# Substitutions in a nanobody directed at an SCP2 domain

The target was an SCP2 sterol-binding domain-containing protein from Zoopagales.

Target sequence: MPASANDIFKQIATGLEALPQEKRKALVSKTKSVFVFDVKTSSGQEKRTLNLKKDAGSFSEGAAEKPEITIAIAEPDFVALAEGKQNGQKLFMGGKLKIKGNMMLAMKLDGILKELKPQSKL

Starting nanobody, numbered sequentially along the chain: QVQLVESGGGLVQAGGSLRLSCAASGFTVSDLSMGWYRQAPGKEREFVAAIRYDDGSTYYADSVKGRFTISRDNAKNTVYLQMNSLKPEDTAVYYCAVPFNDYNYDPANVAYWGQGTQVTVSS

Predicted starting complex, target first:
């Protein structure tokens, strides 16, 4: 079955929870930013907040009020980005990724999402 | 498609004024920090002015402070550079740009450049 935005959100949540505490804190320390994802699906818009700014990070429903970056994107492009089949710069240049805030964070997004993918080789 | 198109350049006498425009497409100008840069003949590109996405704070190179004003018109998705009291030293190609970050406007930290518009200030 093709992945959905909901599948990707669950992957982010479980990936963050699966990281050792030390690695969660390292990711927060090098990122120091709050991301809002605004994903357009066939049924409406889905908003989530990835907080990599303090403590050991969190992933929650809804949009934070003052994120360093908000990403607006359609579901197929979001899935492609999260699966590593597309990158943020190409999506931005094509007009498929709308960015409000810190451009550098948008360009690093695919790497951040890759660090949150579960590993299954054990 | 992301594009930045500058206009409003031209020939002007010293002491005169010009307003440059940068029409953006593919993104909203109030969502990203925007900057103006310039390249004089035989020189490297240099920072002129920036406006920040978050609070609209403006920053200027020392050489243009008090003479140039950066602004934006969100309804037209356009950034402006108002240039007053122009000097021959202001002669350059002026570029609209999107910087990578909001605290270092060095030309090496620009993510996207416009095509440029020529400004020539005669004495």
């Amino acid at each position: 079955m093709p992945a959905s935005a909901n599948d990707i959100f669950k992957q982010i949540a479980t990936g963050l929870e699966a990281l050792p505490q030390e690695k969660r804190k390292a990711l927060v320390s090098k990122t120091k930013s709050v991301f809002v994802f605004d994903v357009k699906t066939s049924s409406g818009q889905e908003k989530r907040t990835l907080n990599l700014k303090k403590d050991a990070g969190s992933f929650s429903e809804g949009a934070a009020e003052k994120p360093e970056i908000t990403i607006a994107i359609a579901e197929p492009d979001f899935v492609a980005l999260a699966e590593g089949k597309q990158n943020g710069q190409k999506l931005f240049m094509g007009g498929k990724l709308k960015i409000k805030g810190n451009m550098m964070l948008a360009m690093k997004l695919d790497g951040i999402l890759k660090e949150l993918k579960p590993q299954s080789k054990l | 498609q992301v594009q930045l198109v500058e206009s409003g350049g031209g020939l002007v006498q010293a002491g005169g004024s010009l307003r440059l425009s940068c029409a953006a497409s593919g993104f909203t100008v109030s969502d990203l920090s925007m900057g103006w840069y310039r390249q004089a003949p035989g020189k490297e590109r240099e920072f002129v002015a920036a406006i920040r996405y978050d609070d609209g704070s403006t920053y200027y190179a020392d050489s243009v402070k008090g003479r140039f004003t950066i602004s934006r018109d969100n309804a037209k998705n356009t950034v402006y550079l108002q240039m007053n009291s122009l000097k021959p030293e202001d002669t350059a190609v002026y570029y609209c740009a999107v910087p990578f970050n909001d605290y270092n406007y060095d030309p090496a930290n620009v993510a996207y450049w416009g095509q440029g518009t020529q400004v020539t200030v005669s004495s």

All structures and binding outcomes were computed predictions of the interface, and none was tested by experiment.

## CDR2 and CDR3 along target residues 101–107

The first mutant carried Tyr53→Leu in the binder's CDR2, where the tyrosine had rested against target Gly101. The predicted result was a setback, and the starting design remained the parent sequence. The mutant could not be placed reliably on the target. A flat ring may cover the exposed backbone of a glycine better than a branched side chain does.

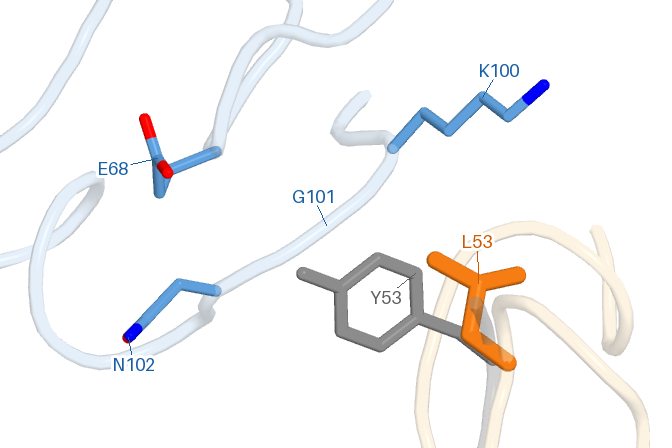
Tyr53→Leu is overlaid on the parent's pose, with the old side chain in gray, the new one in orange, and target Glu68, Lys100, Gly101 and Asn102 in blue. In every panel, a dashed line is a polar contact in that particular model; a bond that most other predictions lack is treated as absent in the text.

Asn101→Phe replaced a CDR3 residue that touched target Met104. The binder with this substitution was a weaker predicted hit than the parent sequence and was set aside. Its binding orientation was uncertain, but the site may have lacked room for a phenyl ring, despite the nonpolar neighbor.

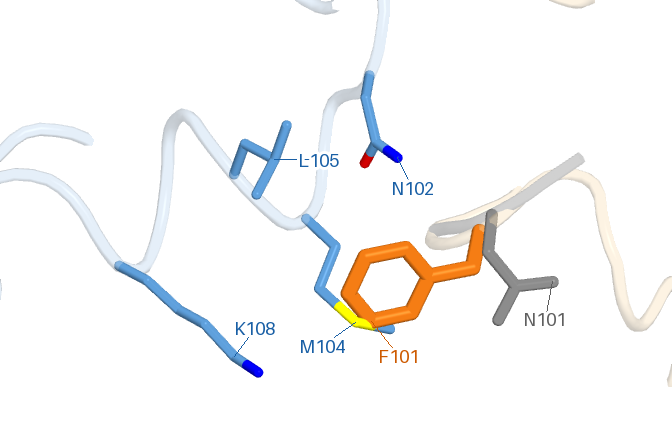
Asn101→Phe is overlaid on the parent's pose beside target Asn102, Met104, Leu105 and Lys108.

Phe100→Leu altered the adjacent CDR3 residue, which contacted target Met103, Met104 and Met107 and shared a backbone hydrogen bond with Met104. Modelled binding to the target showed a gain, and this mutant became the parent sequence. Leu100 kept the hydrogen bond but lost the ring's packing, so the contacts alone did not explain the gain. A smaller hydrophobic side chain may have let the loop settle more easily against the target helix.

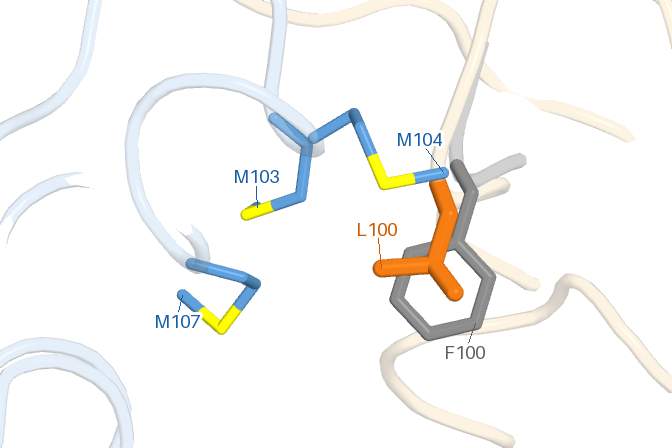
Phe100→Leu is shown with target Met103, Met104 and Met107.

## CDR1 at target Lys100 and Gly101

Asp31→Gly removed a CDR1 side chain. The aspartate had lain against target Lys100, with its backbone hydrogen-bonded to that of target Gly101. In terms of predicted binding, this was a large step backward, and the parent sequence was kept. No dependable complex emerged. Glycine can form the same backbone bond, so lost side-chain contact or a more flexible loop was the likelier cause.

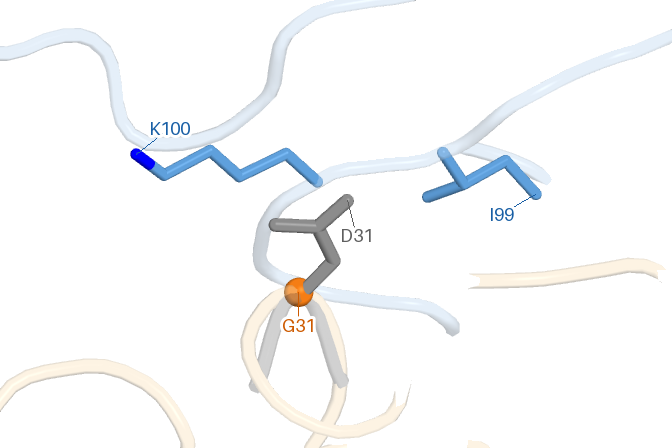
Asp31→Gly is overlaid on the parent's pose beside target Ile99 and Lys100.

The next mutant combined Asp31→Ile with Tyr53→Arg, replacing binder residues that both met target Gly101. Predicted affinity turned out much lower, and neither substitution was retained. The binder had no well-defined position on the target. The β-branched isoleucine may have strained CDR1, or arginine may have been a poor stand-in for the ring, but their effects could not be separated.

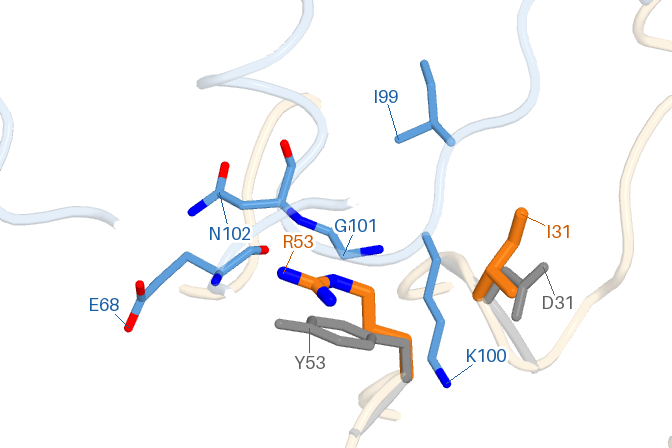
Asp31→Ile and Tyr53→Arg are overlaid on the parent's pose beside target Glu68, Ile99, Lys100, Gly101 and Asn102.

Asp31→Gln exchanged the binder's aspartate beside target Lys100 for a longer, neutral amide. It was predicted to be strongly detrimental to binding and was discarded. The mode of binding was again unresolved. Polarity alone seemed insufficient here, and the position may need a short polar group held close to the backbone.

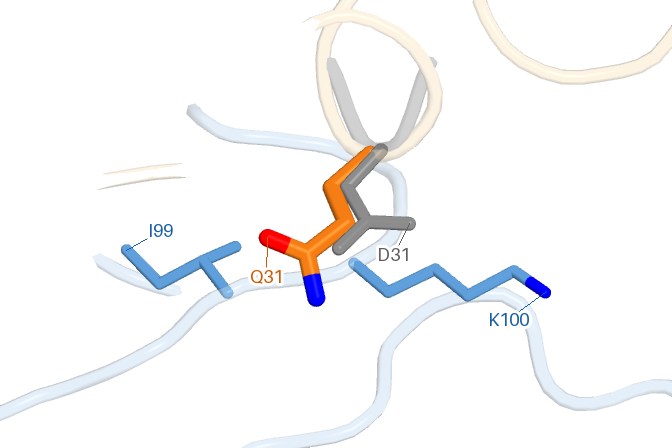
Asp31→Gln is overlaid on the parent's pose beside target Ile99 and Lys100.

## The rim of the interface and outlying loop positions

Asp106→Gly changed a CDR3 residue that had no persistent contact with the target. The computed result was an improvement, and the substitution was carried forward. Gly106 did not engage the target either, so any effect was presumably indirect, perhaps through backbone angles that glycine adopts more readily than aspartate.

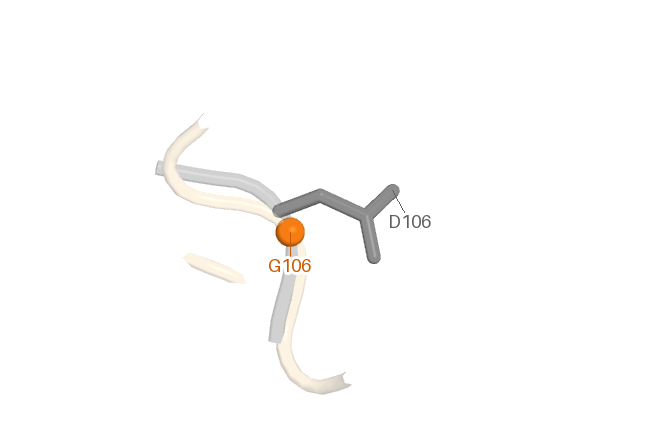
Asp106→Gly is shown, with no target residue near enough to be drawn.

Tyr53→Trp and Tyr112→Arg were introduced together. Binder Tyr53 had touched target Gly101, and Tyr112 in CDR3 had touched target Met93. The resulting binder was a stronger predicted hit and became the parent sequence. Trp53 reached target Lys100 as well as Gly101, Arg112 stayed against Met93, and binder Asn101 lost its contact with target Met104. The larger indole may have covered more surface while arginine's aliphatic stem stood in for a ring, although neither substitution was tested alone.

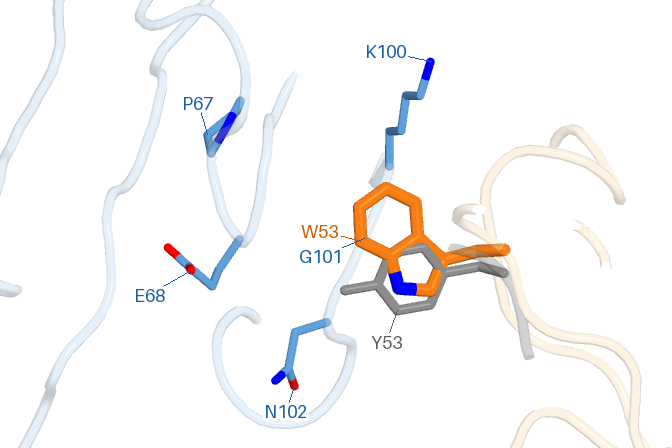
Tyr53→Trp is shown with target Pro67, Glu68, Lys100, Gly101 and Asn102.

Thr28→Asp in CDR1 and Asn104→Asp in CDR3 added negative charge at positions without a regular partner on the target. Modelled binding showed approximate parity with the parent sequence, which was kept. Neither aspartate formed a lasting contact, consistent with the small effect.

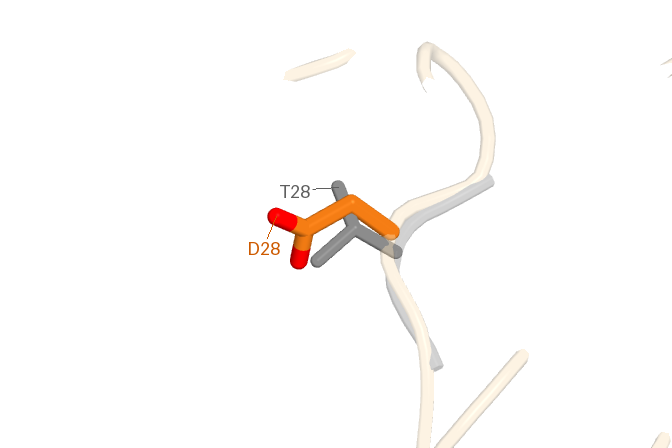
Thr28→Asp is shown, with no target residue within drawing range.

## CDR1 and CDR3 around the target's strand and helices

Gly26→Asn was paired with Ala111→His. In the parent sequence, Gly26 in CDR1 made a backbone hydrogen bond to target Lys98, and Ala111 in CDR3 sat against target Met103. For predicted binding, the pair was a large step backward and was dropped. The complex could not be modelled with confidence. Histidine may have crowded a space suited to a methyl group, or asparagine may have disturbed a turn that relied on glycine.

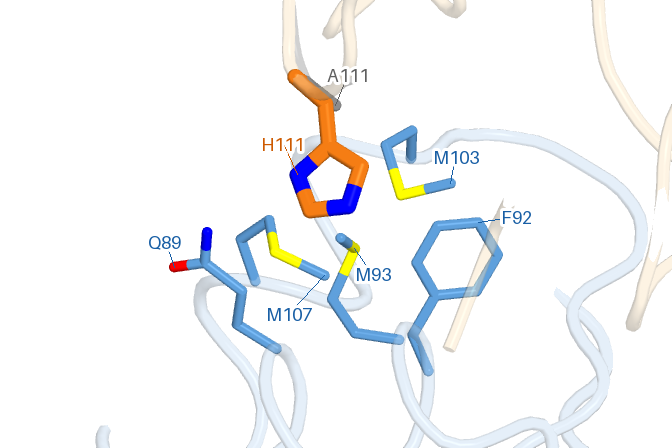
Ala111→His is overlaid on the parent's pose beside target Gln89, Phe92, Met93, Met103 and Met107.

Leu32→Gly was combined with the reversion Leu100→Phe. Binder Leu32 had nestled among target Phe92, Ile99 and Met103, while Leu100 by now both touched and hydrogen-bonded to target Met104. Computed affinity turned out far lower, and the parent sequence stood. No reliable bound arrangement was found. Earlier designs had accommodated Phe100, so an emptied hydrophobic site at position 32 was a plausible cause, though this mutant did not isolate it.

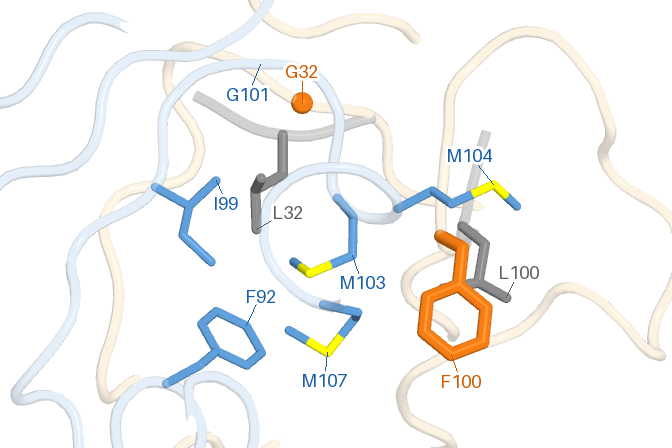
Leu32→Gly and Leu100→Phe are overlaid on the parent's pose beside target Phe92, Ile99, Gly101, Met103, Met104 and Met107.

Tyr103→Asp and Asn104→Asp replaced neighboring CDR3 residues, neither of which consistently touched the target. The pair was predicted to be beneficial for binding and entered the parent sequence. The aspartates made no stable target contact themselves, but binder Leu100 gained contact with target Met103, and binder Asn101 regained target Met104. This suggested a shift in the loop's conformation. Asn104→Asp had earlier been part of a neutral pair, which hinted at a role for Asp103 without establishing one.

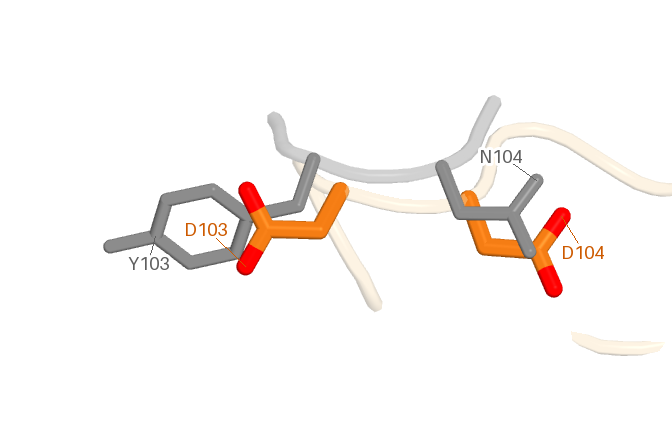
Tyr103→Asp and Asn104→Asp are shown, with no target residue close enough to appear.

## Contacts with the target's Gly101 loop and nonpolar patch

The reversion Trp53→Tyr was made alongside Asn101→Val. At this stage binder Trp53 lay against target Glu68 and Gly101, and binder Asn101 against target Met104. The prediction amounted to a setback, and neither substitution was adopted. Tyr53 touched target Gly101 and Asn102 but not Glu68, Val101 still met Met104, and binder Phe27 gained contact with target Phe92. The loss may have reflected the smaller ring's shorter reach or a preference for a polar residue at binder position 101, where phenylalanine had also fared worse.

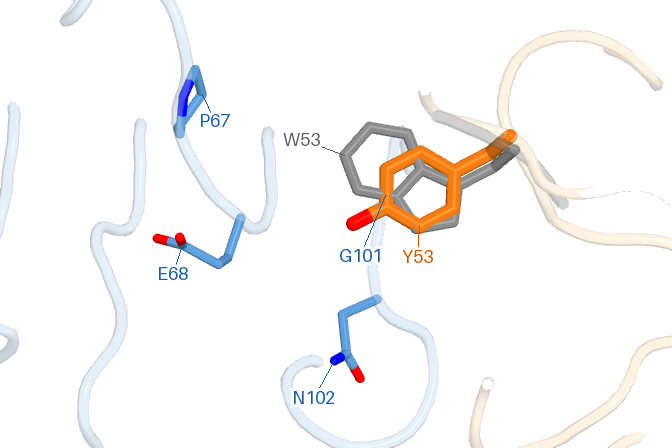
Trp53→Tyr is shown with target Pro67, Glu68, Gly101 and Asn102.

Phe27→Leu and Asp31→Asn both lay in CDR1. Phe27 had only grazed target Phe92 and Lys98, whereas Asp31 still engaged target Lys100 and Gly101. This binder was a predicted hit comparable to the parent sequence and did not replace it. Leu27 rested against Phe92, and Asn31 preserved both the Lys100 contact and the backbone bond to Gly101. Given the glutamine result, size and shape appeared to matter more than charge at position 31, although compensation by Leu27 could not be excluded.

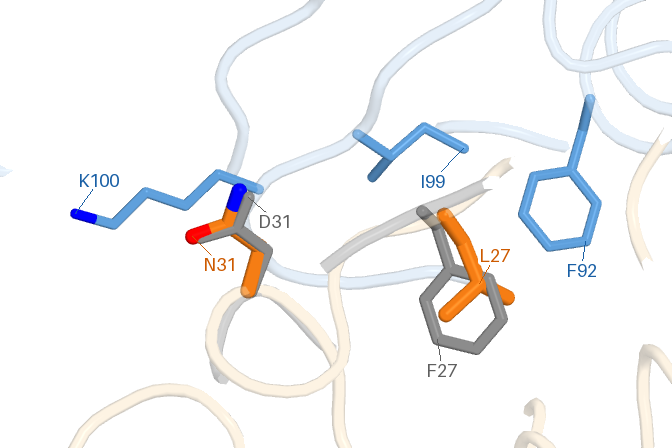
Phe27→Leu and Asp31→Asn are shown with target Phe92, Ile99 and Lys100.

Leu32→Thr placed a smaller, more polar side chain at the CDR1 position that contacted target Phe92, Ile99 and Met103. Modelled binding showed a large loss relative to the parent sequence, and the substitution was rejected. The mutant's placement on the target was uncertain. Threonine, like glycine, probably could not fill this hydrophobic site, and here no second substitution complicated the result.

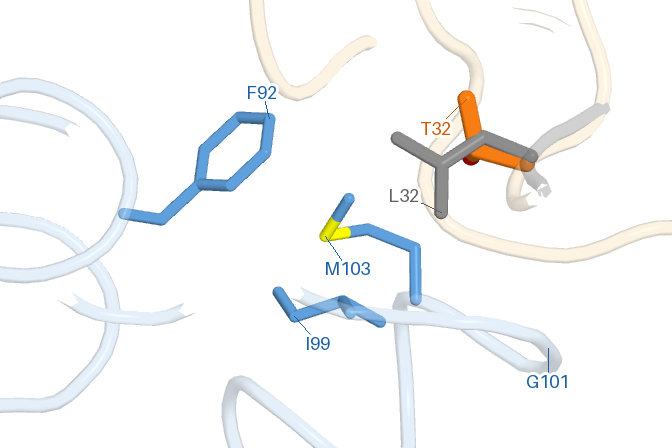
Leu32→Thr is overlaid on the parent's pose beside target Phe92, Ile99, Gly101 and Met103.

## The interface as a whole

The best design carried Tyr53→Trp, Phe100→Leu, Tyr103→Asp, Asn104→Asp, Asp106→Gly and Tyr112→Arg. Its interface was modelled with confidence, and its predicted binding was far better than that of the starting nanobody.

Final sequence: QVQLVESGGGLVQAGGSLRLSCAASGFTVSDLSMGWYRQAPGKEREFVAAIRWDDGSTYYADSVKGRFTISRDNAKNTVYLQMNSLKPEDTAVYYCAVPLNDDDYGPANVARWGQGTQVTVSS

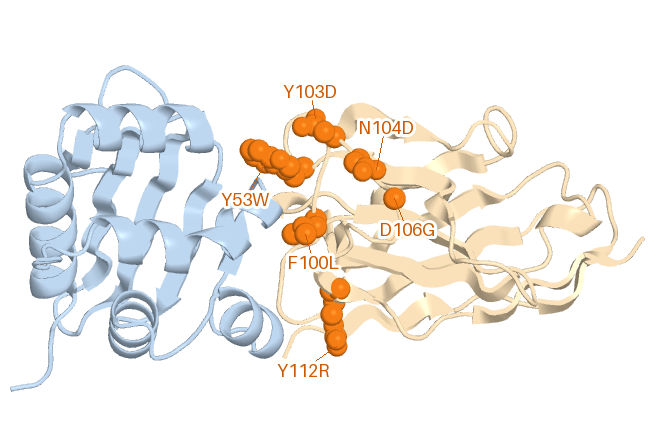
The final complex is shown with the target in pale blue, the binder in pale orange, and the side chains that differ from the start as orange spheres.

The predictions favored a binder that combined backbone hydrogen bonds with closely fitted nonpolar contacts. The backbones of binder Gln1, Val2, Gly26, Asp31 and Leu100 bonded to target Gly94, Met93, Lys98, Gly101 and Met104, respectively. Among binder side chains, the clearest preferences were leucine at 32 for the target's Phe92–Ile99–Met103 patch, a short polar residue (aspartate or probably asparagine) at 31, and leucine over phenylalanine at 100. The best design also had a broad aromatic ring at 53, asparagine at 101, arginine at 112, and small residues at 26 and 111, though much of that evidence came from paired substitutions. Away from the contact surface, CDR3 did better with glycine at 106 and with aspartates together at 103 and 104.

The predictions argued against shrinking the binder's Leu32, placing glycine or a larger side chain at 31, removing the ring at 53, making 101 hydrophobic, or enlarging 26 and 111 together. Although this target surface was rich in methionine, the models appeared to favor side chains of suitable size over added hydrophobic bulk.